Reviewing a minibinder for Protein-lysine N-methyltransferase KUF71_013650

The target is Protein-lysine N-methyltransferase KUF71_013650 from Neoptera, and the binder is an 89-residue helical minibinder. The structures here are computed, and so are the verdicts: each variant is judged by predicted interface quality, not by a measured affinity.

Target sequence: MADSDSEDVPALPADTLAILQQFQQEQLEKRRKLEESAQNPHSESDDIEIEEDWQLSQFWYDETTAQTLAKEALRCTENKGRIALISCPTLYRPLVKLKGPECDVKLLEFDRRFSVYGESFIFYDYNTPLELPSDLLKSFDLVIADPPFLSEECLLKVAETIEWLKKDRVILCTGAVMQKVAEDRLHLRKCKFTPHHKNNLGNEFSCYSNYDMDSFVNL
Starting design: GFSEEEREIVRKVIEEVRARGGDLIEAFGINPEDLTESQRRQFRFLNLLGQFDEEQLNELERMLDPELREIMINLAKAGLDIFPKFSKR

Backbone model:
Amino acid sequence: MADSDSEDVPALPADTLAILQQFQQEQLEKRRKLEESAQNPHSESDDIEIEEDWQLSQFWYDETTAQTLAKEALRCTENKGRIALISCPTLYRPLVKLKGPECDVKLLEFDRRFSVYGESFIFYDYNTPLELPSDLLKSFDLVIADPPFLSEECLLKVAETIEWLKKDRVILCTGAVMQKVAEDRLHLRKCKFTPHHKNNLGNEFSCYSNYDMDSFVNL
Amino acid sequence: GFSEEEREIVRKVIEEVRARGGDLIEAFGINPEDLTESQRRQFRFLNLLGQFDEEQLNELERMLDPELREIMINLAKAGLDIFPKFSKR
Repeated sequence: MADSDSEDVPALPADTLAILQQFQQEQLEKRRKLEESAQNPHSESDDIEIEEDWQLSQFWYDETTAQTLAKEALRCTENKGRIALISCPTLYRPLVKLKGPECDVKLLEFDRRFSVYGESFIFYDYNTPLELPSDLLKSFDLVIADPPFLSEECLLKVAETIEWLKKDRVILCTGAVMQKVAEDRLHLRKCKFTPHHKNNLGNEFSCYSNYDMDSFVNL
Repeated sequence: GFSEEEREIVRKVIEEVRARGGDLIEAFGINPEDLTESQRRQFRFLNLLGQFDEEQLNELERMLDPELREIMINLAKAGLDIFPKFSKR
């Protein structure tokens, strides 16, 4: 008669199930809020704080980074024409606040919570990089992209979208580990400007462009 | 239960958490007051995974209904994504 039978019923760390159930409740609440937003589309511009969802690989820029990129975007497009934001929603509100009436900004984003921006929001999944309204083809004077995942696969798929959308200029923000891909495959050059996030990420991020950004941005 | 691919994702997370001493907030030098409650909960769950052996993982697989299994797998996938973002390379 051995006591080894108790070894076949392992004790799980406490709280394992409770933590998963808390995430389940959180998902239900997100679904409810999205449904409410679809039924009440008024007053979205001032009061809506959309939090980072790490399951979607969302990490928000700090305020200085967002303002710097928004100002450069308007400078290099002379506050006219069209700017596409790919997976970098924290740039939308600073851009809209600073832009003039001749500048059009579109946000291409997977997270439908950003549909509160109305006609400026375009649903975008990098896994289907060209599945976009055909009137966007080669229509953007500037494309700013921040691919959500640090992988060559994701970056190259976003690059397909960038090429399809752009008429002229590109700003790419991604992890410093992607430098060779950005330079060799996308033909971009590293900028002196370094983007920073609200959470102090340990992995360095870098900014890349196909034009001279360094003469105008020193941060 | 988990597919073999999903099971391997969880094993990779377990290995990464253990390699960092079992406390990701400490290992990444994060001030927990800079995190939301959901983000702290994510780190708590990942830290817990680091304590699992194969028998405990088998038991967890048996205990979870399909929705909770999906939630767990999505948390593990998110874990693999955040490791390179918080780790210095």

In the starting model, the binder's third, fourth and fifth helices face the target. Helix 3 lies against the target helix that carries I19, Q22, F23 and E26, and reaches the loop around W54. There Q39 hydrogen-bonds to E52, R41 forms a salt bridge with E26, and F43 packs on W54. Helix 4 covers the target's N-terminal loop, mainly P10 and L12. Helix 5 runs from L20 and Q24 to a second group of loops, where K85 and F86 meet S57, F59, P148, L150 and L201. Each variant below is built on the running best at that point.

The first variant carries one substitution, Q42F, in helix 3. Q42 rests its polar side chain on the target's F23. Predicted binding is greatly improved, and Q42F is carried forward. F42 now packs on W54 instead, and nearby F45 and L48 shift their contacts on the N-terminal segment. A likely reason is that an aromatic ring suits the tryptophan better than an amide does.

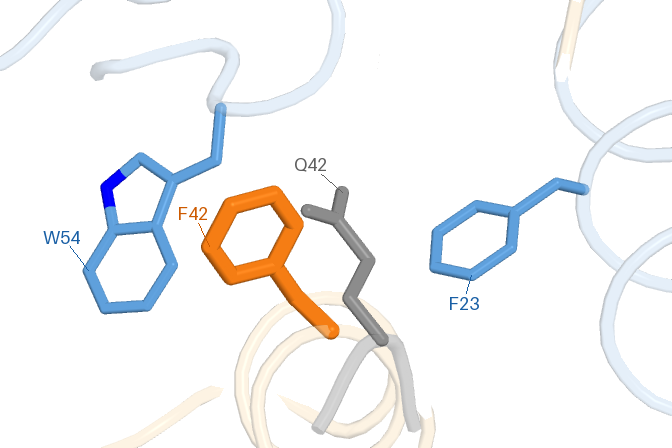
Q42F beside the target's F23 and W54, with the old side chain in gray, the new one in orange and target residues in blue. Dashes in these pictures mark polar contacts in a single prediction; the text goes by what most predictions agree on, which may be fewer bonds.

Next come Q39D and R41L together, also in helix 3. Q39 packs on W54, while R41 lies over I19, Q22 and F23, with a hydrogen bond to Q22 and a salt bridge to E26. The pair is more likely to bind, by the model, and both substitutions join the running best. D39 hydrogen-bonds to the backbone of W54, though it sits near the like-charged D53. L41 keeps the packing and gives up the polar contacts, which may suit the nonpolar I19 and F23. The pose also shifts, and the two effects can't be separated.

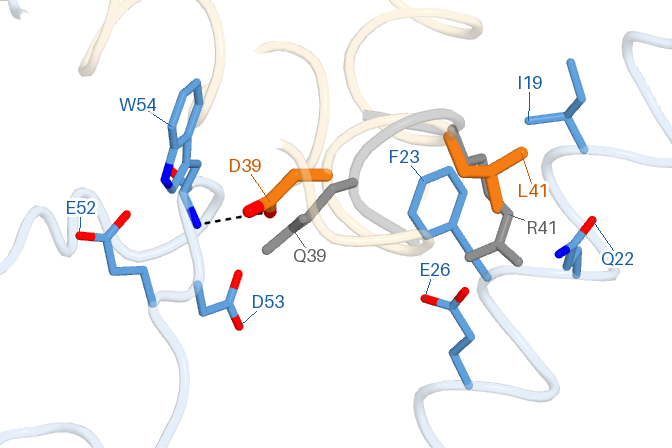
Q39D and R41L near the target's I19, Q22, F23, E26, E52, D53 and W54.

E67F and L75I both fall in helix 5. E67 hydrogen-bonds to Q24 and packs on it; L75 packs on F23. Predicted binding is essentially unchanged, so the running best stays as it was. F67 still packs on Q24 without the hydrogen bond, and I75 still covers F23. Swapping one aliphatic side chain for another probably changes little at position 75.

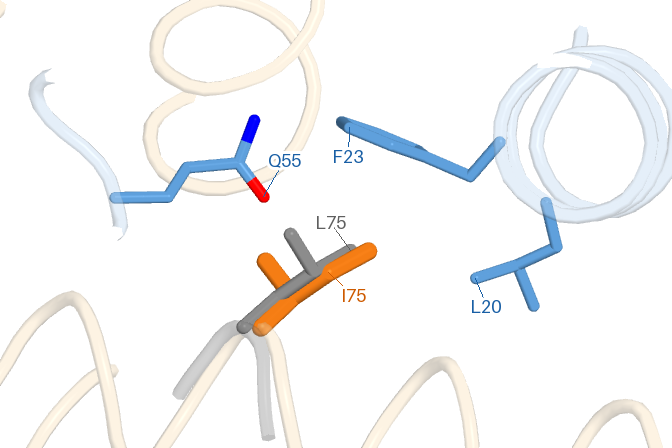
L75I near the target's L20, F23 and Q55.

The following variant combines Q56P in helix 4 with F86G at the end of helix 5. Q56 packs on P10 and L12 and hydrogen-bonds to the backbone of A11, while F86 packs on W54, F59 and L201. The model expects a large reduction in affinity, and neither substitution is kept. P56 touches only P13, G86 leaves its three partners, and the pose moves. Loss of the phenylalanine's nonpolar surface is a plausible cause, but the pair doesn't show how much each change contributes.

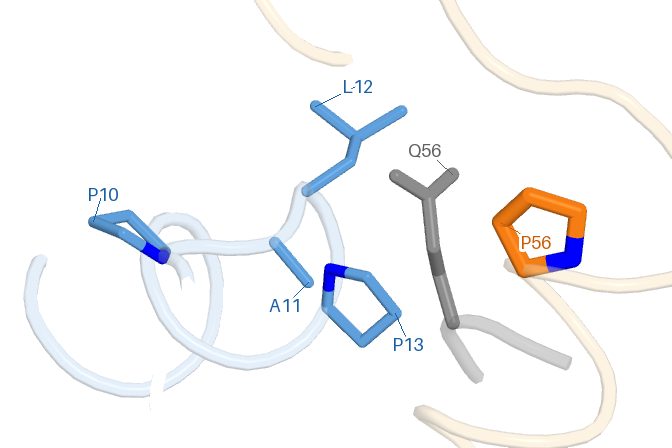
Q56P near the target's P10, A11, L12 and P13.

D39M is paired with R89Y, in the C-terminal loop. D39 packs on W54 and hydrogen-bonds to its backbone; R89 has no steady target contact. This variant is far less likely to bind, by the model, and the running best stands. M39 still packs on W54, but its side chain can't replace the hydrogen bond, which may matter here. Y89 picks up E204, while I30 and L35 lose W54, so the blame can't be assigned to one residue.

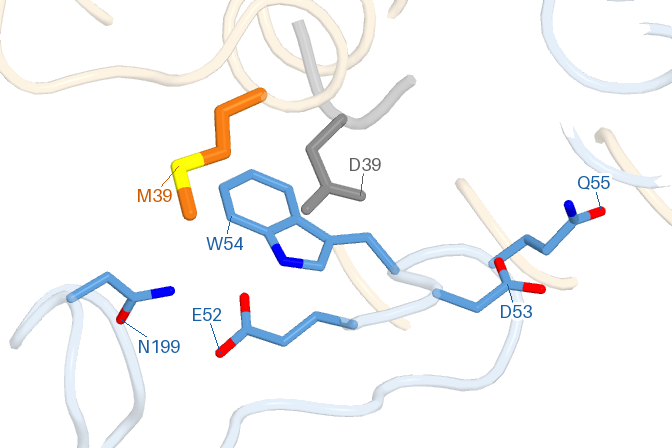
D39M near the target's E52, D53, W54, Q55 and N199.

In E59W with L75N, the first position sits in helix 4 over V9, P10 and L12, and the second in helix 5 against F23. Predicted binding is strongly reduced, and the variant is set aside. Both new side chains keep the listed partners of the old ones, so the contacts alone don't explain the size of the drop. One possible factor is the polar amide that N75 places against the aromatic F23.

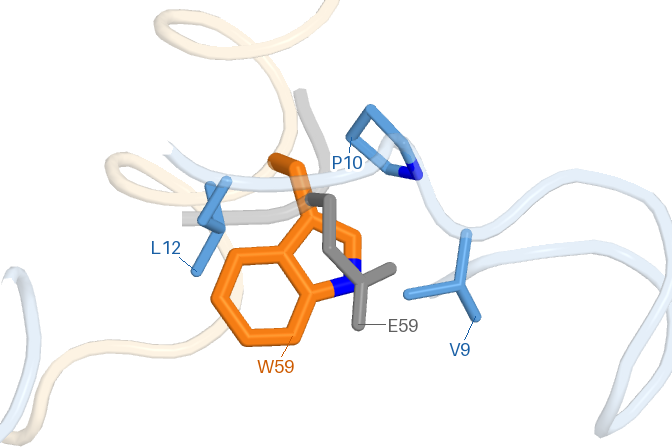
E59W near the target's V9, P10 and L12.

S87L is a single substitution in the loop after helix 5, where the backbone of S87 hydrogen-bonds to N203. Its predicted binding is about level with the running best, which is retained. L87 makes the same backbone hydrogen bond. Since that contact doesn't depend on the side chain, the near-neutral result is unsurprising.

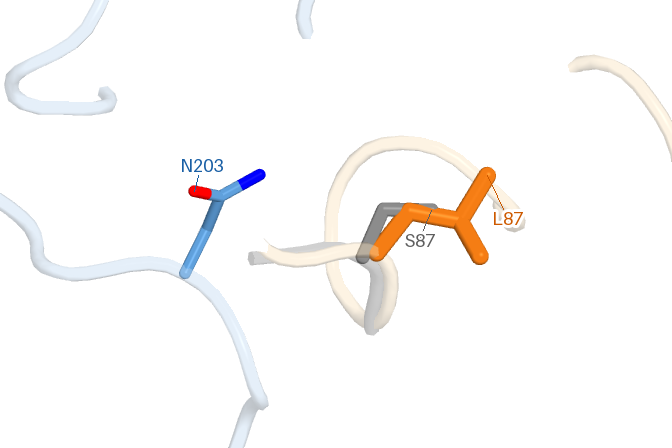
S87L near the target's N203.

F43Y and E55L are made together. F43, in helix 3, packs on W54; E55, at the start of helix 4, packs on P10. The model predicts much weaker binding, and neither change is adopted. Y43 still packs on W54, whereas L55 has no steady contact. Losing P10 seems too small a change to account for the result, and the contacts offer no fuller explanation.

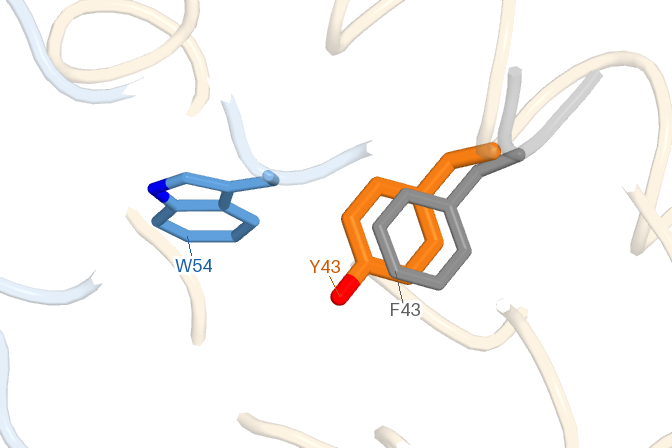
F43Y near the target's W54.

F86T stands alone in its variant. F86 fills the space between W54, F59 and L201. Replacing it is expected to reduce affinity greatly, and F86 stays. T86 finds no steady contact, and the losses spread: I30 no longer packs on W54, and D39 loses its hydrogen bond there. The small threonine probably can't supply the aromatic surface this pocket uses.

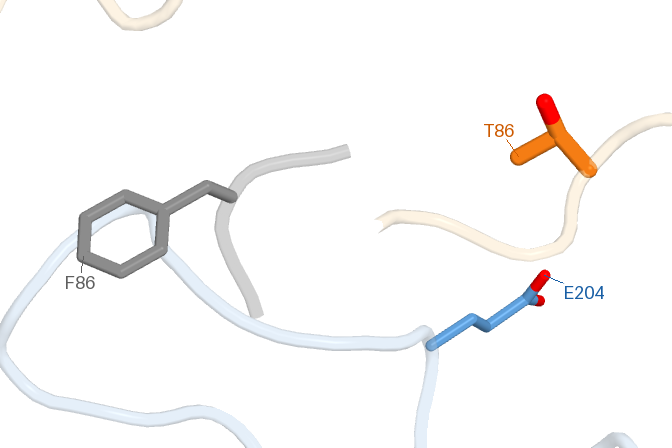
F86T near the target's E204, with the old binder laid onto the new pose.

L60I in helix 4 is combined with S87T in the C-terminal loop. L60 packs on T16, and S87 offers its backbone hydrogen bond to N203. Predicted binding is hardly altered, so the running best remains. I60 packs on P13, T16 and L17, while T87 only grazes N203. Isoleucine is about as nonpolar as leucine, which may be why the helix 4 contact tolerates it.

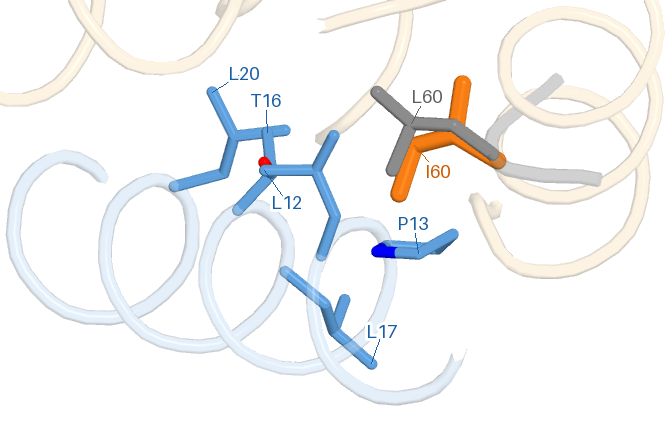
L60I near the target's L12, P13, T16, L17 and L20.

L48D, in helix 3, comes with L68Y, in helix 5. L48 packs on P13 and T16, and L68 on L20, Q21 and Q24. By the model this variant is less likely to bind, and it isn't carried forward. Y68 keeps all three partners, but D48 loses its packing and sits near D15, a like charge. That repulsion is a reasonable suspect, although the pair doesn't isolate it.

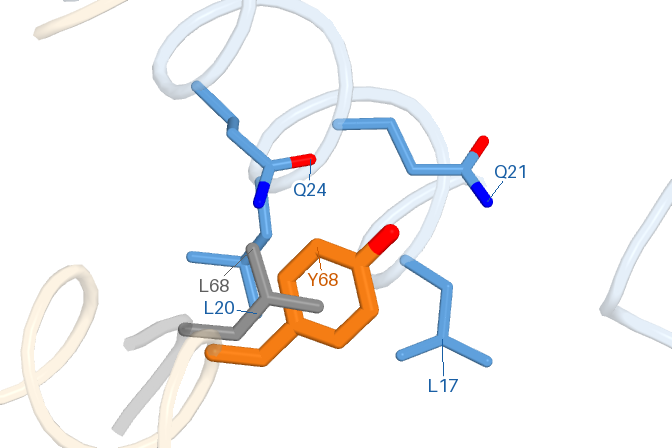
L68Y near the target's L17, L20, Q21 and Q24.

L41W and P84S are made on helices 3 and 5. L41 packs on I19, Q22 and F23; P84 packs on L150, and its backbone hydrogen-bonds to N203. The prediction is for reduced binding, and both original residues stay. W41 holds the same three partners, and S84 keeps the backbone hydrogen bond but loses L150. Less nonpolar contact at position 84 may contribute, while the effect of the larger ring at 41 remains unclear.

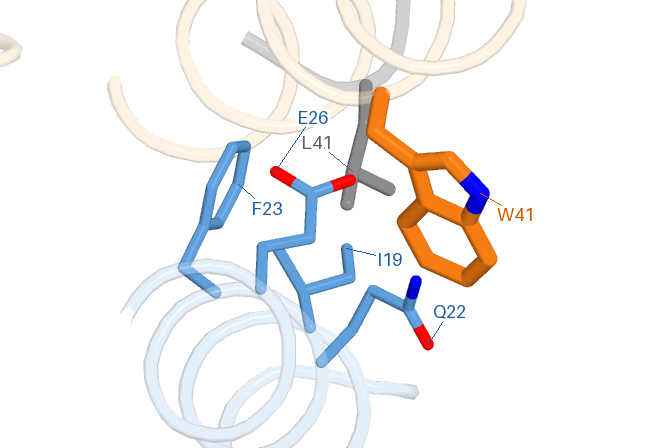
L41W near the target's I19, Q22, F23 and E26.

R44H and E59L form another pair. R44, in helix 3, forms a salt bridge with D15 and packs on I19; E59 packs on V9, P10 and L12. Predicted affinity barely differs, and the running best is unchanged. H44 keeps I19 without the salt bridge, and L59 packs on A11 and L12. A nonpolar side chain at 59 may suit this loop well enough to offset what is lost, but the pair leaves that open.

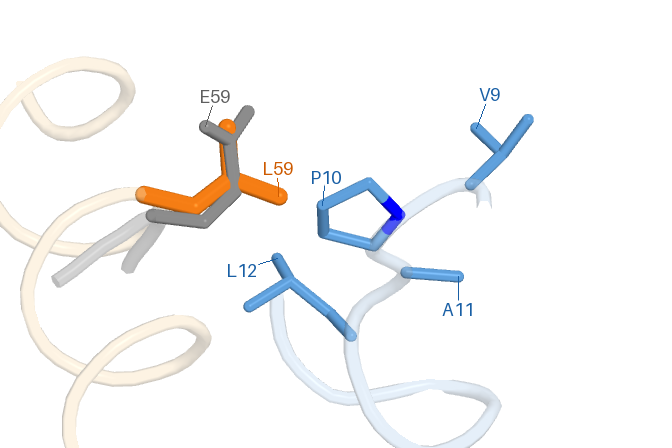
E59L near the target's V9, P10, A11 and L12.

T36I, in the loop before helix 3, accompanies I71E in helix 5. T36 packs on E51, and I71 on Q24 and Q27. Together they are expected to reduce affinity, so neither is retained. I36 only skims E51 and E52, while E71 turns to F23 and a salt bridge with R31. The new ion pair evidently doesn't compensate in the model, perhaps because the charged side chain has given up its packing on Q24 and Q27.

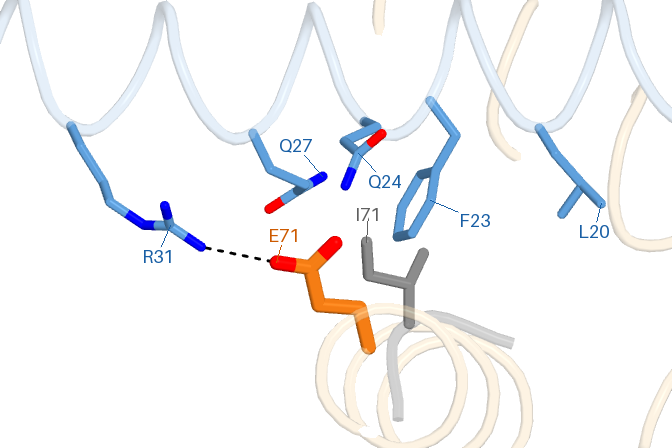
I71E near the target's L20, F23, Q24, Q27 and R31.

E59S is joined by I82M. E59 packs on V9, P10 and L12, and I82, in helix 5, packs on S57. The variant is less likely to bind, by the model, and the running best holds. S59 makes only faint contact with its former partners, and M82 packs on W54 instead. Serine's short side chain probably covers too little of the N-terminal loop, though I82M may share the cost.

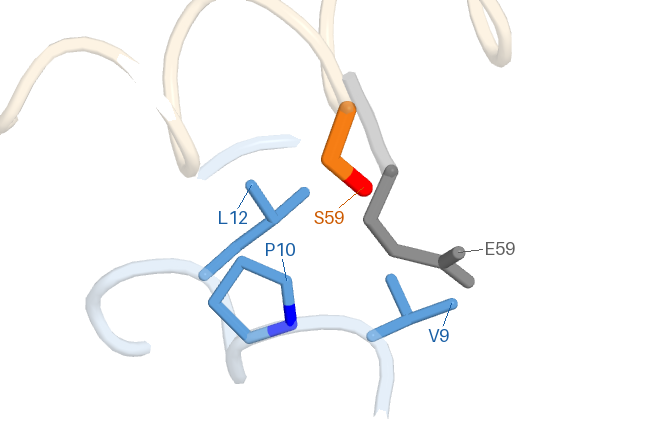
E59S near the target's V9, P10 and L12.

L68N is tested by itself. L68 packs on L20, Q21 and Q24 from helix 5. Predicted binding is reduced, and L68 is kept. N68 hydrogen-bonds to Q24 and packs on it, but L20 and Q21 are lost. The likely reading is that one polar contact doesn't repay the missing nonpolar cover over L20.

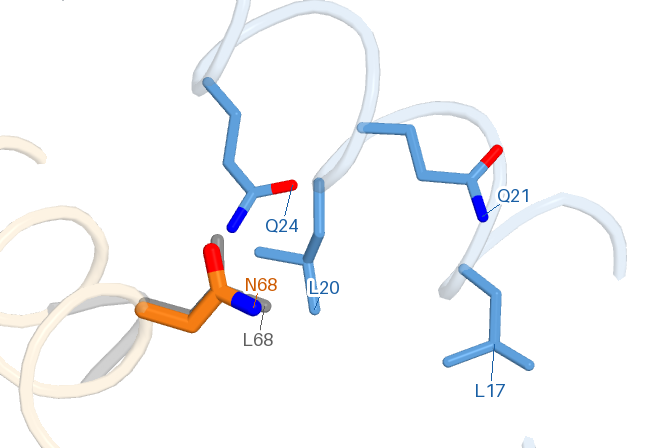
L68N near the target's L17, L20, Q21 and Q24.

D39E appears with L75S. D39 packs on W54 and hydrogen-bonds to its backbone, and L75 packs on F23. The model puts binding far below the running best, and both substitutions are dropped. E39 retains the packing without the hydrogen bond, and S75 barely reaches F23. The shorter, polar serine may leave F23 poorly covered, but either change could be responsible.

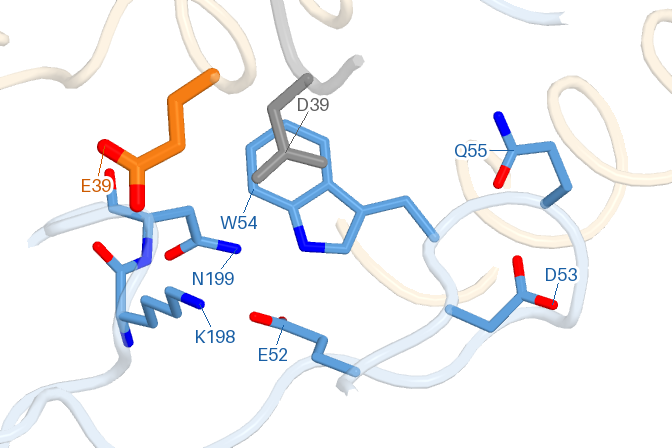
D39E near the target's E52, D53, W54, Q55, K198 and N199.

D81N and K85Y sit close together in helix 5. D81 packs on F149. K85 hydrogen-bonds to S57 and to the backbone of P148, and packs on F59, L150 and F205. Predicted binding is improved, and both substitutions enter the running best. N81 still packs on F149. Y85 keeps the packing and the hydrogen bond to the P148 backbone, and I82 now also reaches F59. An aromatic ring that can still hydrogen-bond seems well matched to this mixed surface, though D81N may also help.

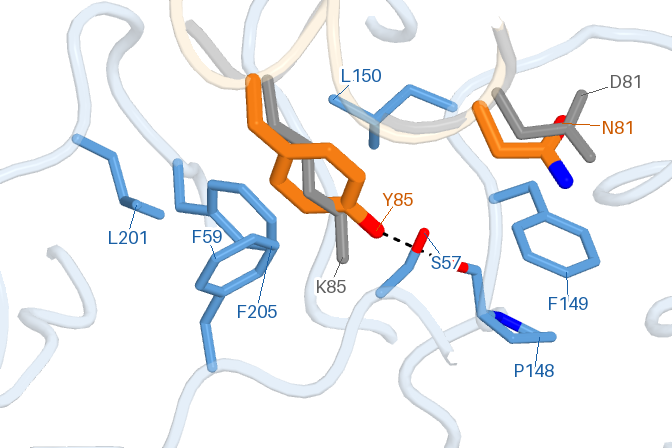
D81N and K85Y near the target's S57, F59, P148, F149, L150, L201 and F205.

This last variant is the overall best. It differs from the starting design by Q39D, R41L, Q42F, D81N and K85Y, and its predicted binding is far better than the start's.

Final design: GFSEEEREIVRKVIEEVRARGGDLIEAFGINPEDLTESDRLFFRFLNLLGQFDEEQLNELERMLDPELREIMINLAKAGLNIFPYFSKR

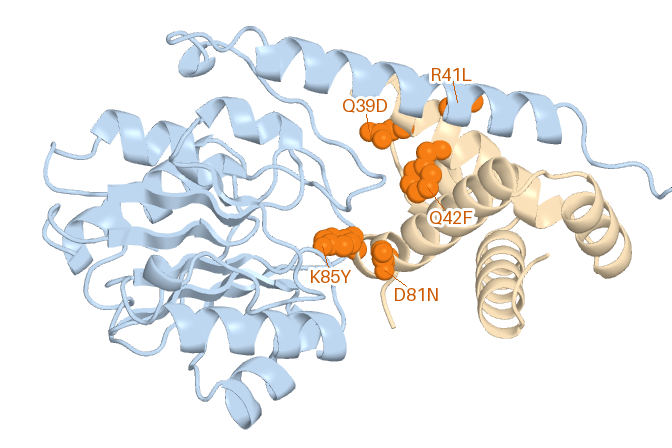
The whole final complex, with the target in pale blue, the binder in pale orange and the changed side chains as orange spheres.

Taken together, the predictions favor a binder that surrounds W54 with nonpolar and aromatic side chains. Phenylalanine at 42 is the clearest gain, and phenylalanine at 86 the clearest requirement, since F86T alone costs so much. Position 39 favors aspartate over methionine or glutamate; its hydrogen bond to the W54 backbone is the likely reason, although every test there came with a partner.

Along the target's helix, the predictions favor leucine at 68 over L20, and this rests on a single substitution. Leucine at 41 and an aliphatic residue at 75 also look suitable; the variants with asparagine or serine at 75 fall sharply, but each carries a second change. On the N-terminal loop, position 59 appears to accept glutamate or leucine, while serine and tryptophan appear only in weaker pairs. Near D15, an added negative charge at 48 is best avoided.

At the far loops, tyrosine at 85 is favored alongside asparagine at 81. Position 87 is permissive, as leucine there leaves the prediction unchanged. What to avoid, above all, is trading nonpolar cover over W54, F59 or L20 for small or polar side chains. Whether any of these designs binds in reality remains unknown.